The target was an RsaL-like HTH domain-containing protein from bacteria.

Target sequence: MGKSMGGKSPKLICRTGQEARELRHKFGLNQVDFWGQIEVTQSGGSRYESGRRMPDQVTLLLHLAYGTERQANMLLAHLRQREE

Starting antibody Fv, numbered sequentially along each chain (H: heavy, L: light; target residues take no prefix): VH: QVQLQQSDAELVKPGASVKISCKASGYTFTDYYMHWAKQKPEQGLEWIGYIYPGSGSTKYNEKFKGKATLTADKSSSTAYMQLNSLTSEDSAVYFCKRAFFGHWGQGTTLTVSS VL: DIQMTQSPASLSVSVGETVTITCRASENSNPLVAWYQQKQGKSPQLLVYAVRKLADGVPSRFSGSGSGTQYSLKINSLQSEDFGSYYCQHVYDFTVTFGGGTRLEIK

Predicted structure:
């Protein structure tokens, strides 16, 4: 399902483990705190940051947890509504 | 141990420019964003902006665009803030700070006086 | 831009009392609030981050709470070393806004 409200999906704030590592360092958070917010273990998060592919679900949760209110609300609206 | 060592206090004349330094140690300088903040006597804190030393990418509070320029030197693990066209309103203590939630430098007092 | 309204601006209290300082954001924001303590002539020190997580070495008598537009720092059983100024920090769209500060003085 690749459809979005209005024909476009919101651009996610983190698509890769490297982008997640940058975001974590932007906030100055350790791995336990950062990844724990979305129920990922420290060791799981460390593997993503080192190059393991993040599942799509993880990228969505990072967007909801760490995006701006506008970014999070746009994703939430997209996920809760579908084109007919 | 994370340390942010800032340059010494400056006394300068109106219209001049100044460059304040913030030398980082105890962590990988290029991995973390460096923020700058202003605190005037008996007033609160104002965020100036940040630089990401790994890429040189910056973001500024609109109030400080044109006033402040942020740079970083990877080889010396030092971030810099240049303040231009100084007036008495620029007299303050300026802090560097690592990341959104992080350590602060000790502050650099800038006095702009004729 | 988001404004942060911090209250009270100052507070005179005795050792052993419980203190609550509040910050109200002008808009809903992501929950990335921090609290700093600043002693006279010193730089701010991180107390609480991500709304309620204590920084390393911070006593458990400090706690953070809040959501949406309102956030609080609570100090239980105030100690003499807790006097100074307190600032909230809010992150919105990767920009930073500080509250106006609270001066906490010994009665």
């Amino acid at each position: 399902m690749g459809k979005s409200m209005g024909g476009k999906s919101p651009k996610l704030i983190c698509r890769t483990g490297q982008e997640a590592r940058e975001l974590r360092h932007k906030f100055g958070l350790n791995q336990v705190d950062f990844w724990g917010q979305i129920e990922v273990t420290q060791s799981g998060g460390s593997r993503y940051e080192s190059g393991r592919r993040m599942p799509d679900q993880v990228t969505l949760l990072l967007h909801l947890a760490y995006g701006t209110e506008r970014q999070a609300n746009m994703l939430l609206a997209h996920l809760r509504q579908r084109e007919e | 141990q994370v340390q942010l060592q800032q340059s010494d206090a400056e006394l300068v004349k109106p219209g001049a420019s100044v460059k304040i330094s913030c030398k980082a140690s105890g962590y990988t300088f290029t991995d973390y964003y460096m923020h700058w903040a202003k605190q005037k006597p008996e007033q609160g804190l104002e965020w100036i902006g940040y630089i990401y030393p790994g890429s040189g990418s910056t973001k500024y509070n609109e109030k400080f665009k044109g006033k402040a320029t942020l740079t970083a030197d990877k080889s010396s693990s030092t971030a810099y803030m240049q303040l231009n066209s100084l007036t008495s309103e620029d007299s303050a203590v300026y802090f560097c700070k690592r990341a959104f939630f992080g350590h602060w430098g000790q502050g650099t007092t800038l006095t702009v006086s004729s | 831009d988001i404004q942060m309204t911090q209250s009270p601006a100052s507070l005179s209290v005795s050792v052993g009392e419980t203190v609550t300082i509040t910050c109200r954001a002008s808009e809903n924001s992501n929950p990335l609030v921090a609290w700093y303590q600043q002693k006279q002539g010193k730089s701010p020190q991180l107390l609480v981050y991500a709304v309620r997580k204590l920084a390393d070495g911070v006593p458990s008598r400090f706690s953070g709470s809040g959501s949406g537009t309102q956030y609080s720092l609570k100090i239980n059983s105030l100690q003499s070393e807790d006097f100074g100024s307190y600032y909230c920090q809010h992150v919105y769209d990767f920009t930073v806004t500080f509250g106006g500060g609270t001066r906490l003085e010994i009665k």

All structures and outcomes here were computed predictions, not experimental measurements.

## Trial 1: H:A99F

The predicted effect of H:A99F on binding was negative. The alanine, in CDR-H3, had only grazed target residues H25, K26, F27 and G28, and with phenylalanine the complex could not be modelled confidently. There was probably too little room for a ring.

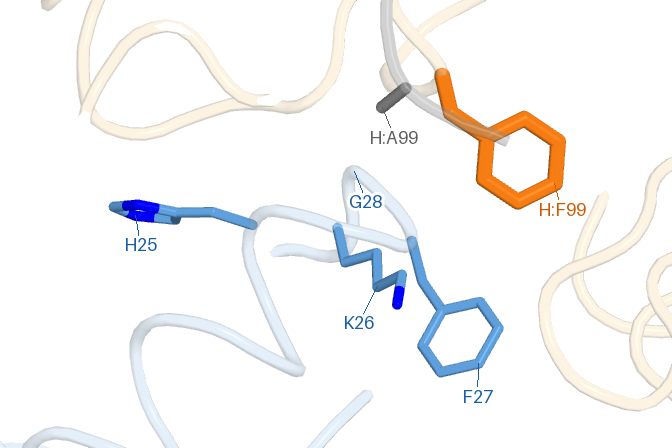
H:A99F laid onto the parent's pose near H25 to G28, with the old side chain gray, the new one orange and target residues blue. Only one of the repeated predictions is pictured each time, with dashes for its possible hydrogen bonds; the text counts only contacts that most of the models share.

## Trial 2: H:Y33W

With H:Y33W, predicted affinity rose. The CDR-H1 tyrosine had rested on K26 alone, whereas tryptophan covered E22, H25 and K26, presumably because its broader ring could span a turn of that helix. Elsewhere, L:Y92 picked up E69 and L:F94 reached T68, while H:Y32 lost G28 and L:N28 stopped packing against E69. This variant became the parent sequence.

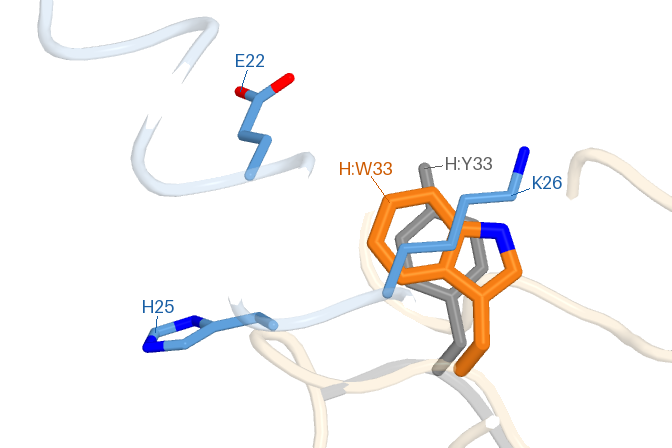
H:Y33W beside E22, H25 and K26.

## Trial 3: L:D93Y

The L:D93Y variant was predicted to bind far worse than the parent sequence. The CDR-L3 aspartate had lain against T68 and hydrogen-bonded to the E69 backbone; tyrosine left the binding mode uncertain. A short polar side chain may fit this spot in a way a bulky ring cannot.

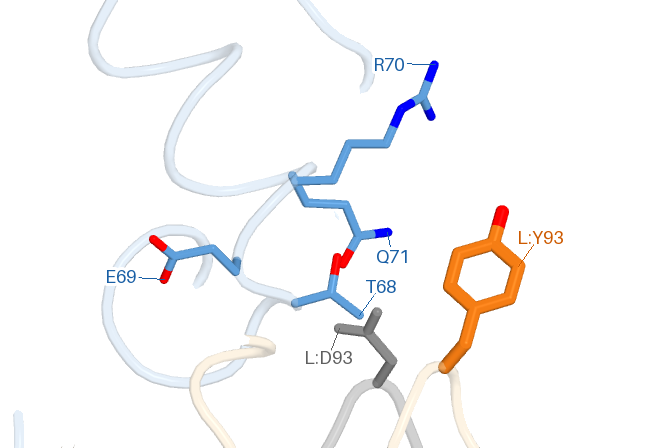
L:D93Y with T68, E69, R70 and Q71.

## Trial 4: L:F94Y

L:F94Y had a positive effect on predicted binding. Phenylalanine in this CDR-L3 position had touched L23, K26, F27 and T68. Tyrosine kept the first three and added a hydrogen bond to the Y66 backbone, suggesting that its hydroxyl supplied a polar anchor while the ring stayed seated. The replacement was carried forward.

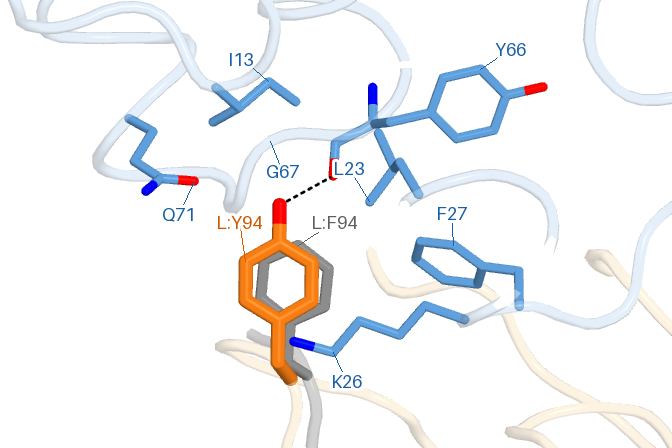
L:F94Y among I13, L23, K26, F27, Y66, G67 and Q71.

## Trial 5: H:F101L

With H:F101L, computed affinity fell. Leucine preserved this CDR-H3 residue's main-chain hydrogen bond to F27 and its contact with L29, but no longer packed against F27, and L:L32 lost Y66. Hydrophobicity alone was apparently not enough without the ring's reach. Phenylalanine stayed.

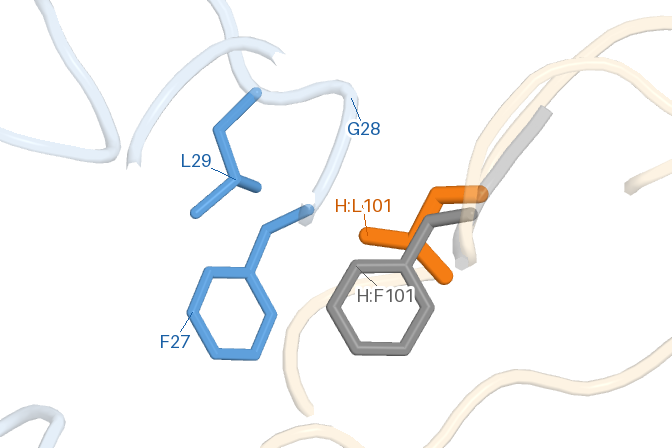
H:F101L next to F27, G28 and L29.

## Trial 6: H:W33K

H:W33K gave a far worse predicted binder than the parent sequence. Tryptophan had covered E22, H25 and K26, but with lysine no reliable arrangement emerged. The likely costs were the loss of a flat surface and a positive charge brought close to K26.

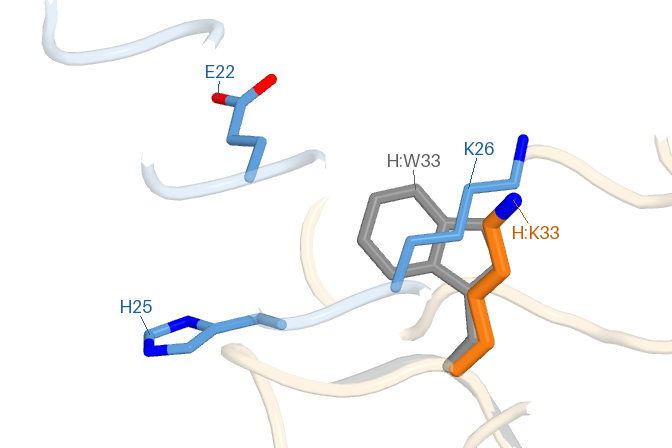
H:W33K laid onto the parent's pose at E22, H25 and K26.

## Trial 7: L:L32R

The modelled effect of L:L32R on binding was positive. The CDR-L1 leucine had packed against F27 and Y66; arginine retained both and added a hydrogen bond to the A65 backbone. Its aliphatic stem could plausibly stand in for leucine while the guanidinium reached a carbonyl. It joined H:Y33W and L:F94Y in the parent sequence.

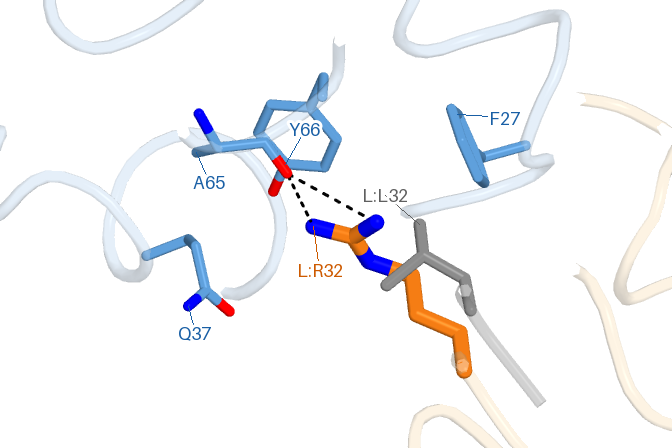
L:L32R with F27, Q37, A65 and Y66.

## Trial 8: H:W33Y

With the reversion H:W33Y, expected affinity dropped. Tyrosine again touched only K26, giving up E22 and H25, and L:Y94 lost L23. The larger ring thus seemed to matter in this background too, and it was kept.

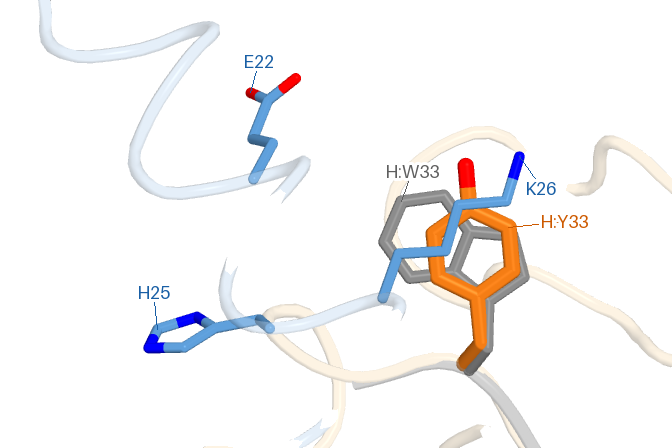
H:W33Y against E22, H25 and K26.

## Trial 9: L:V91L

The L:V91L variant was a worse binder than the parent sequence in the prediction. The CDR-L3 valine had only brushed F27, and leucine packed properly against it, but H:W33 lost E22 and H25. The extra bulk may have shifted the target, trading one contact for others. Valine remained.

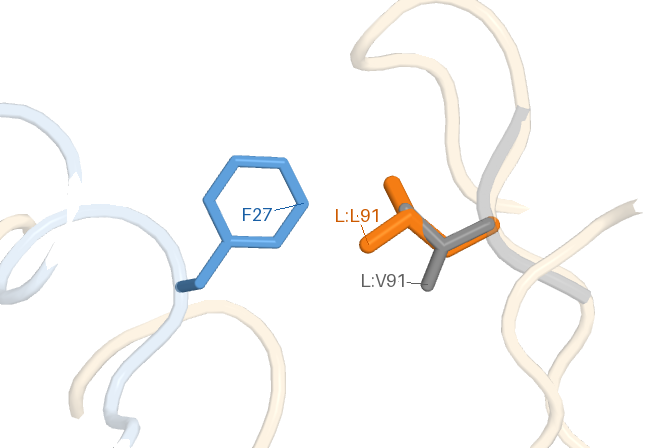
L:V91L beside F27.

## Trial 10: H:Y32F

The predicted effect of H:Y32F was neutral. Either ring at this CDR-H1 position lay against H25, so the hydroxyl appeared dispensable. The parent sequence was unchanged.

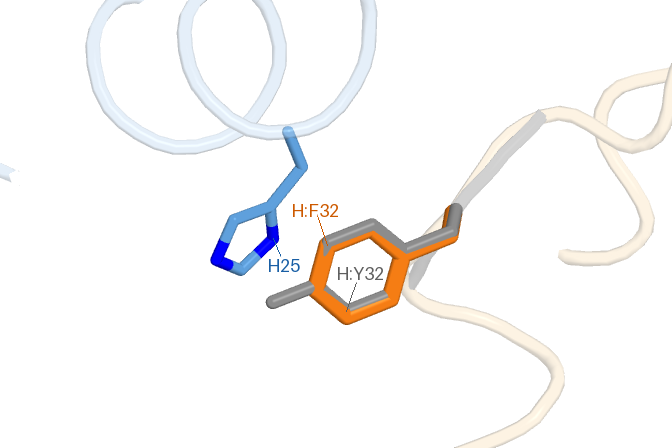
H:Y32F beside H25.

## Trial 11: H:A99L

With H:A99L, predicted affinity fell sharply. Where alanine had sat lightly against H25 to G28, leucine yielded no dependable model of the complex. Since both an aromatic and an aliphatic replacement had fared poorly, size was the likely problem, so close to where CDR-H3 bonded to the target backbone.

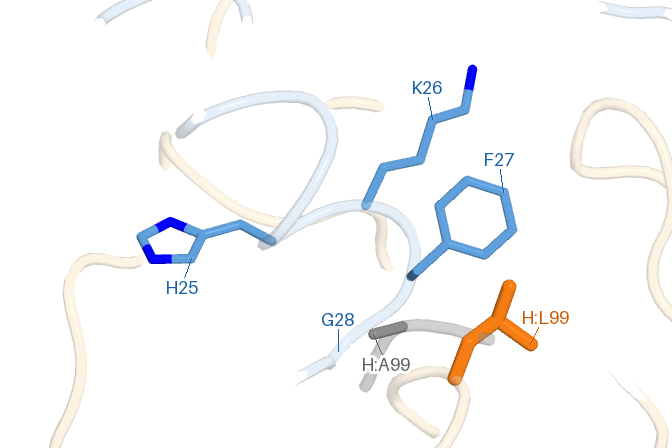
H:A99L laid onto the parent's pose near H25, K26, F27 and G28.

## Trial 12: L:Y94N

L:Y94N was modelled as a weaker binder than the parent sequence. Tyrosine by then touched L23, K26, F27, G67 and T68 and bonded to the Y66 backbone. Asparagine offered only a hydrogen bond to K26, while H:Y50 lost its hold on that lysine and L:Y92 lost E69. One polar link evidently could not replace the ring.

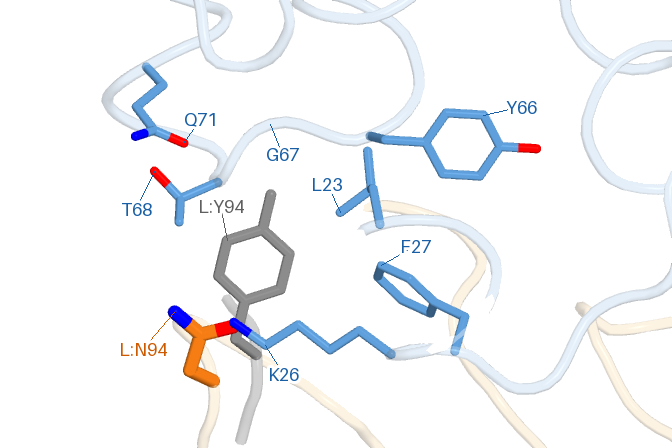
L:Y94N among L23, K26, F27, Y66, G67, T68 and Q71.

## Trial 13: H:Y50N

The effect of H:Y50N on computed binding was negative. The CDR-H2 tyrosine had both packed against K26 and hydrogen-bonded to it; asparagine, probably too short, made no consistent target contact. H:D31 also lost its backbone hydrogen bond to H25, and H:W33 lost E22 and H25. Tyrosine was retained.

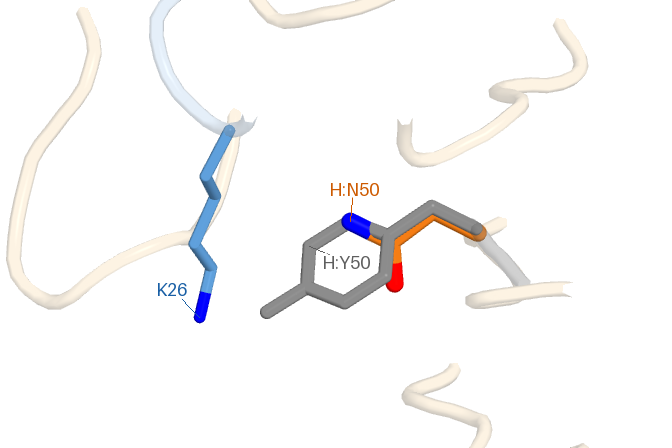
H:Y50N near K26.

## Trial 14: L:Y94T

With L:Y94T, modelled affinity declined. In place of tyrosine's broad contacts, threonine merely skimmed K26. L:N30 gained a hydrogen bond to the G67 backbone, but H:Y50 again let go of K26 and L:R32 stopped packing against Y66. Both small replacements suggested that the ring also helped organize its neighbors, and it stayed.

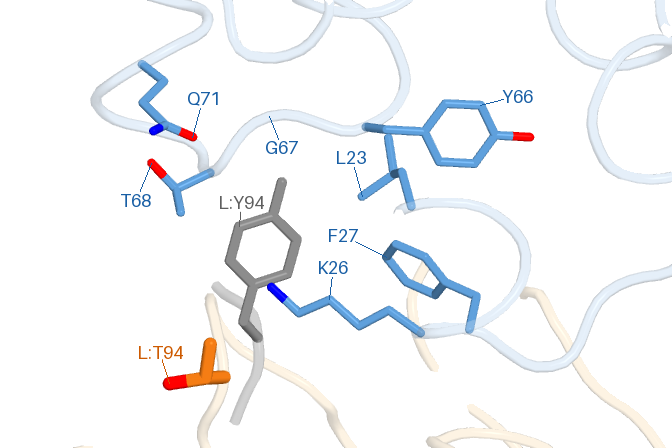
L:Y94T among L23, K26, F27, Y66, G67, T68 and Q71.

## Trial 15: L:K53N

The L:K53N variant was predicted to bind about as well as the parent sequence. The CDR-L2 lysine had packed against D33 and formed a salt bridge with it, whereas asparagine hardly reached it. The contacts did not explain the tie, though exposed ion pairs often contribute little. Lysine was left in place.

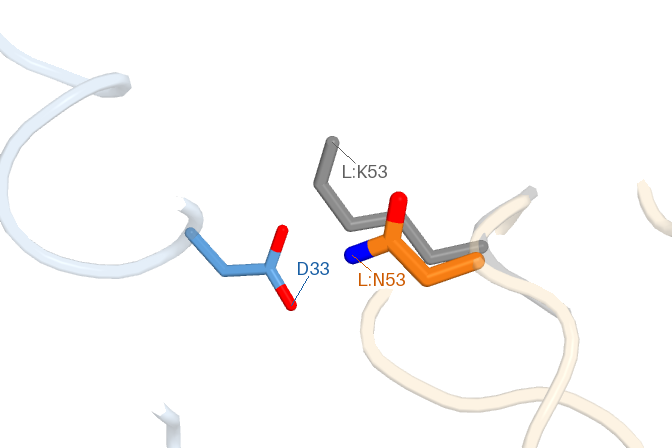
L:K53N near D33.

## Trial 16: H:D31Y

H:D31Y had a roughly neutral effect on predicted binding. The CDR-H1 aspartate had a salt bridge to R21, plus packing and a backbone hydrogen bond with H25. Tyrosine kept only the packing, so either those polar links were worth little or the ring compensated. It was not adopted.

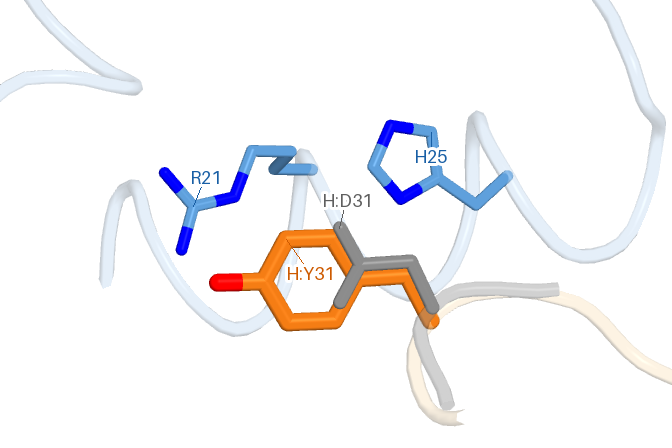
H:D31Y with R21 and H25.

## The resulting design

The best design, H:Y33W + L:L32R + L:F94Y, was predicted to bind far better than the starting Fv, with moderate confidence in the modelled interface.

Final sequence: VH: QVQLQQSDAELVKPGASVKISCKASGYTFTDYWMHWAKQKPEQGLEWIGYIYPGSGSTKYNEKFKGKATLTADKSSSTAYMQLNSLTSEDSAVYFCKRAFFGHWGQGTTLTVSS VL: DIQMTQSPASLSVSVGETVTITCRASENSNPRVAWYQQKQGKSPQLLVYAVRKLADGVPSRFSGSGSGTQYSLKINSLQSEDFGSYYCQHVYDYTVTFGGGTRLEIK

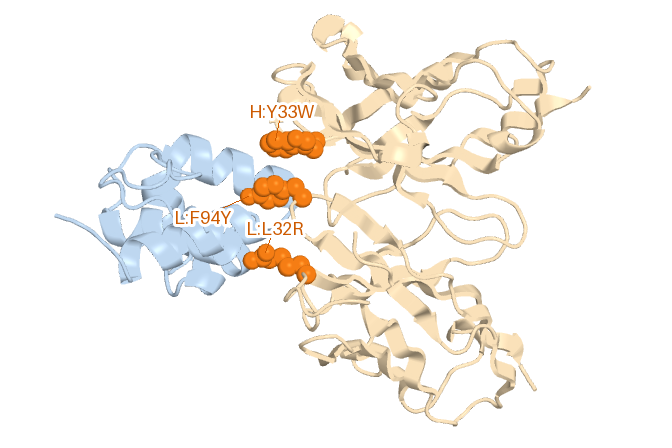
The whole final complex, with the target pale blue, the binder pale orange and side chains that differ from the start as orange spheres.

The predictions favored an aromatic enclosure around the helix end bearing K26 and F27: tryptophan at H:33, tyrosine at H:50 and L:94, and phenylalanine at H:101. H:F100, never varied, joined H:F101 in bonding main chain to main chain there. They also favored side chains that packed while hydrogen-bonding to the target backbone from A65 to E69, namely L:R32, L:Y94 and L:D93.

The models disfavored added bulk at H:99, L:91 and L:93, lysine at H:33, and smaller side chains in place of the central rings. The salt bridges to R21 and D33 and the H:Y32 hydroxyl could each be given up individually with little predicted change in binding.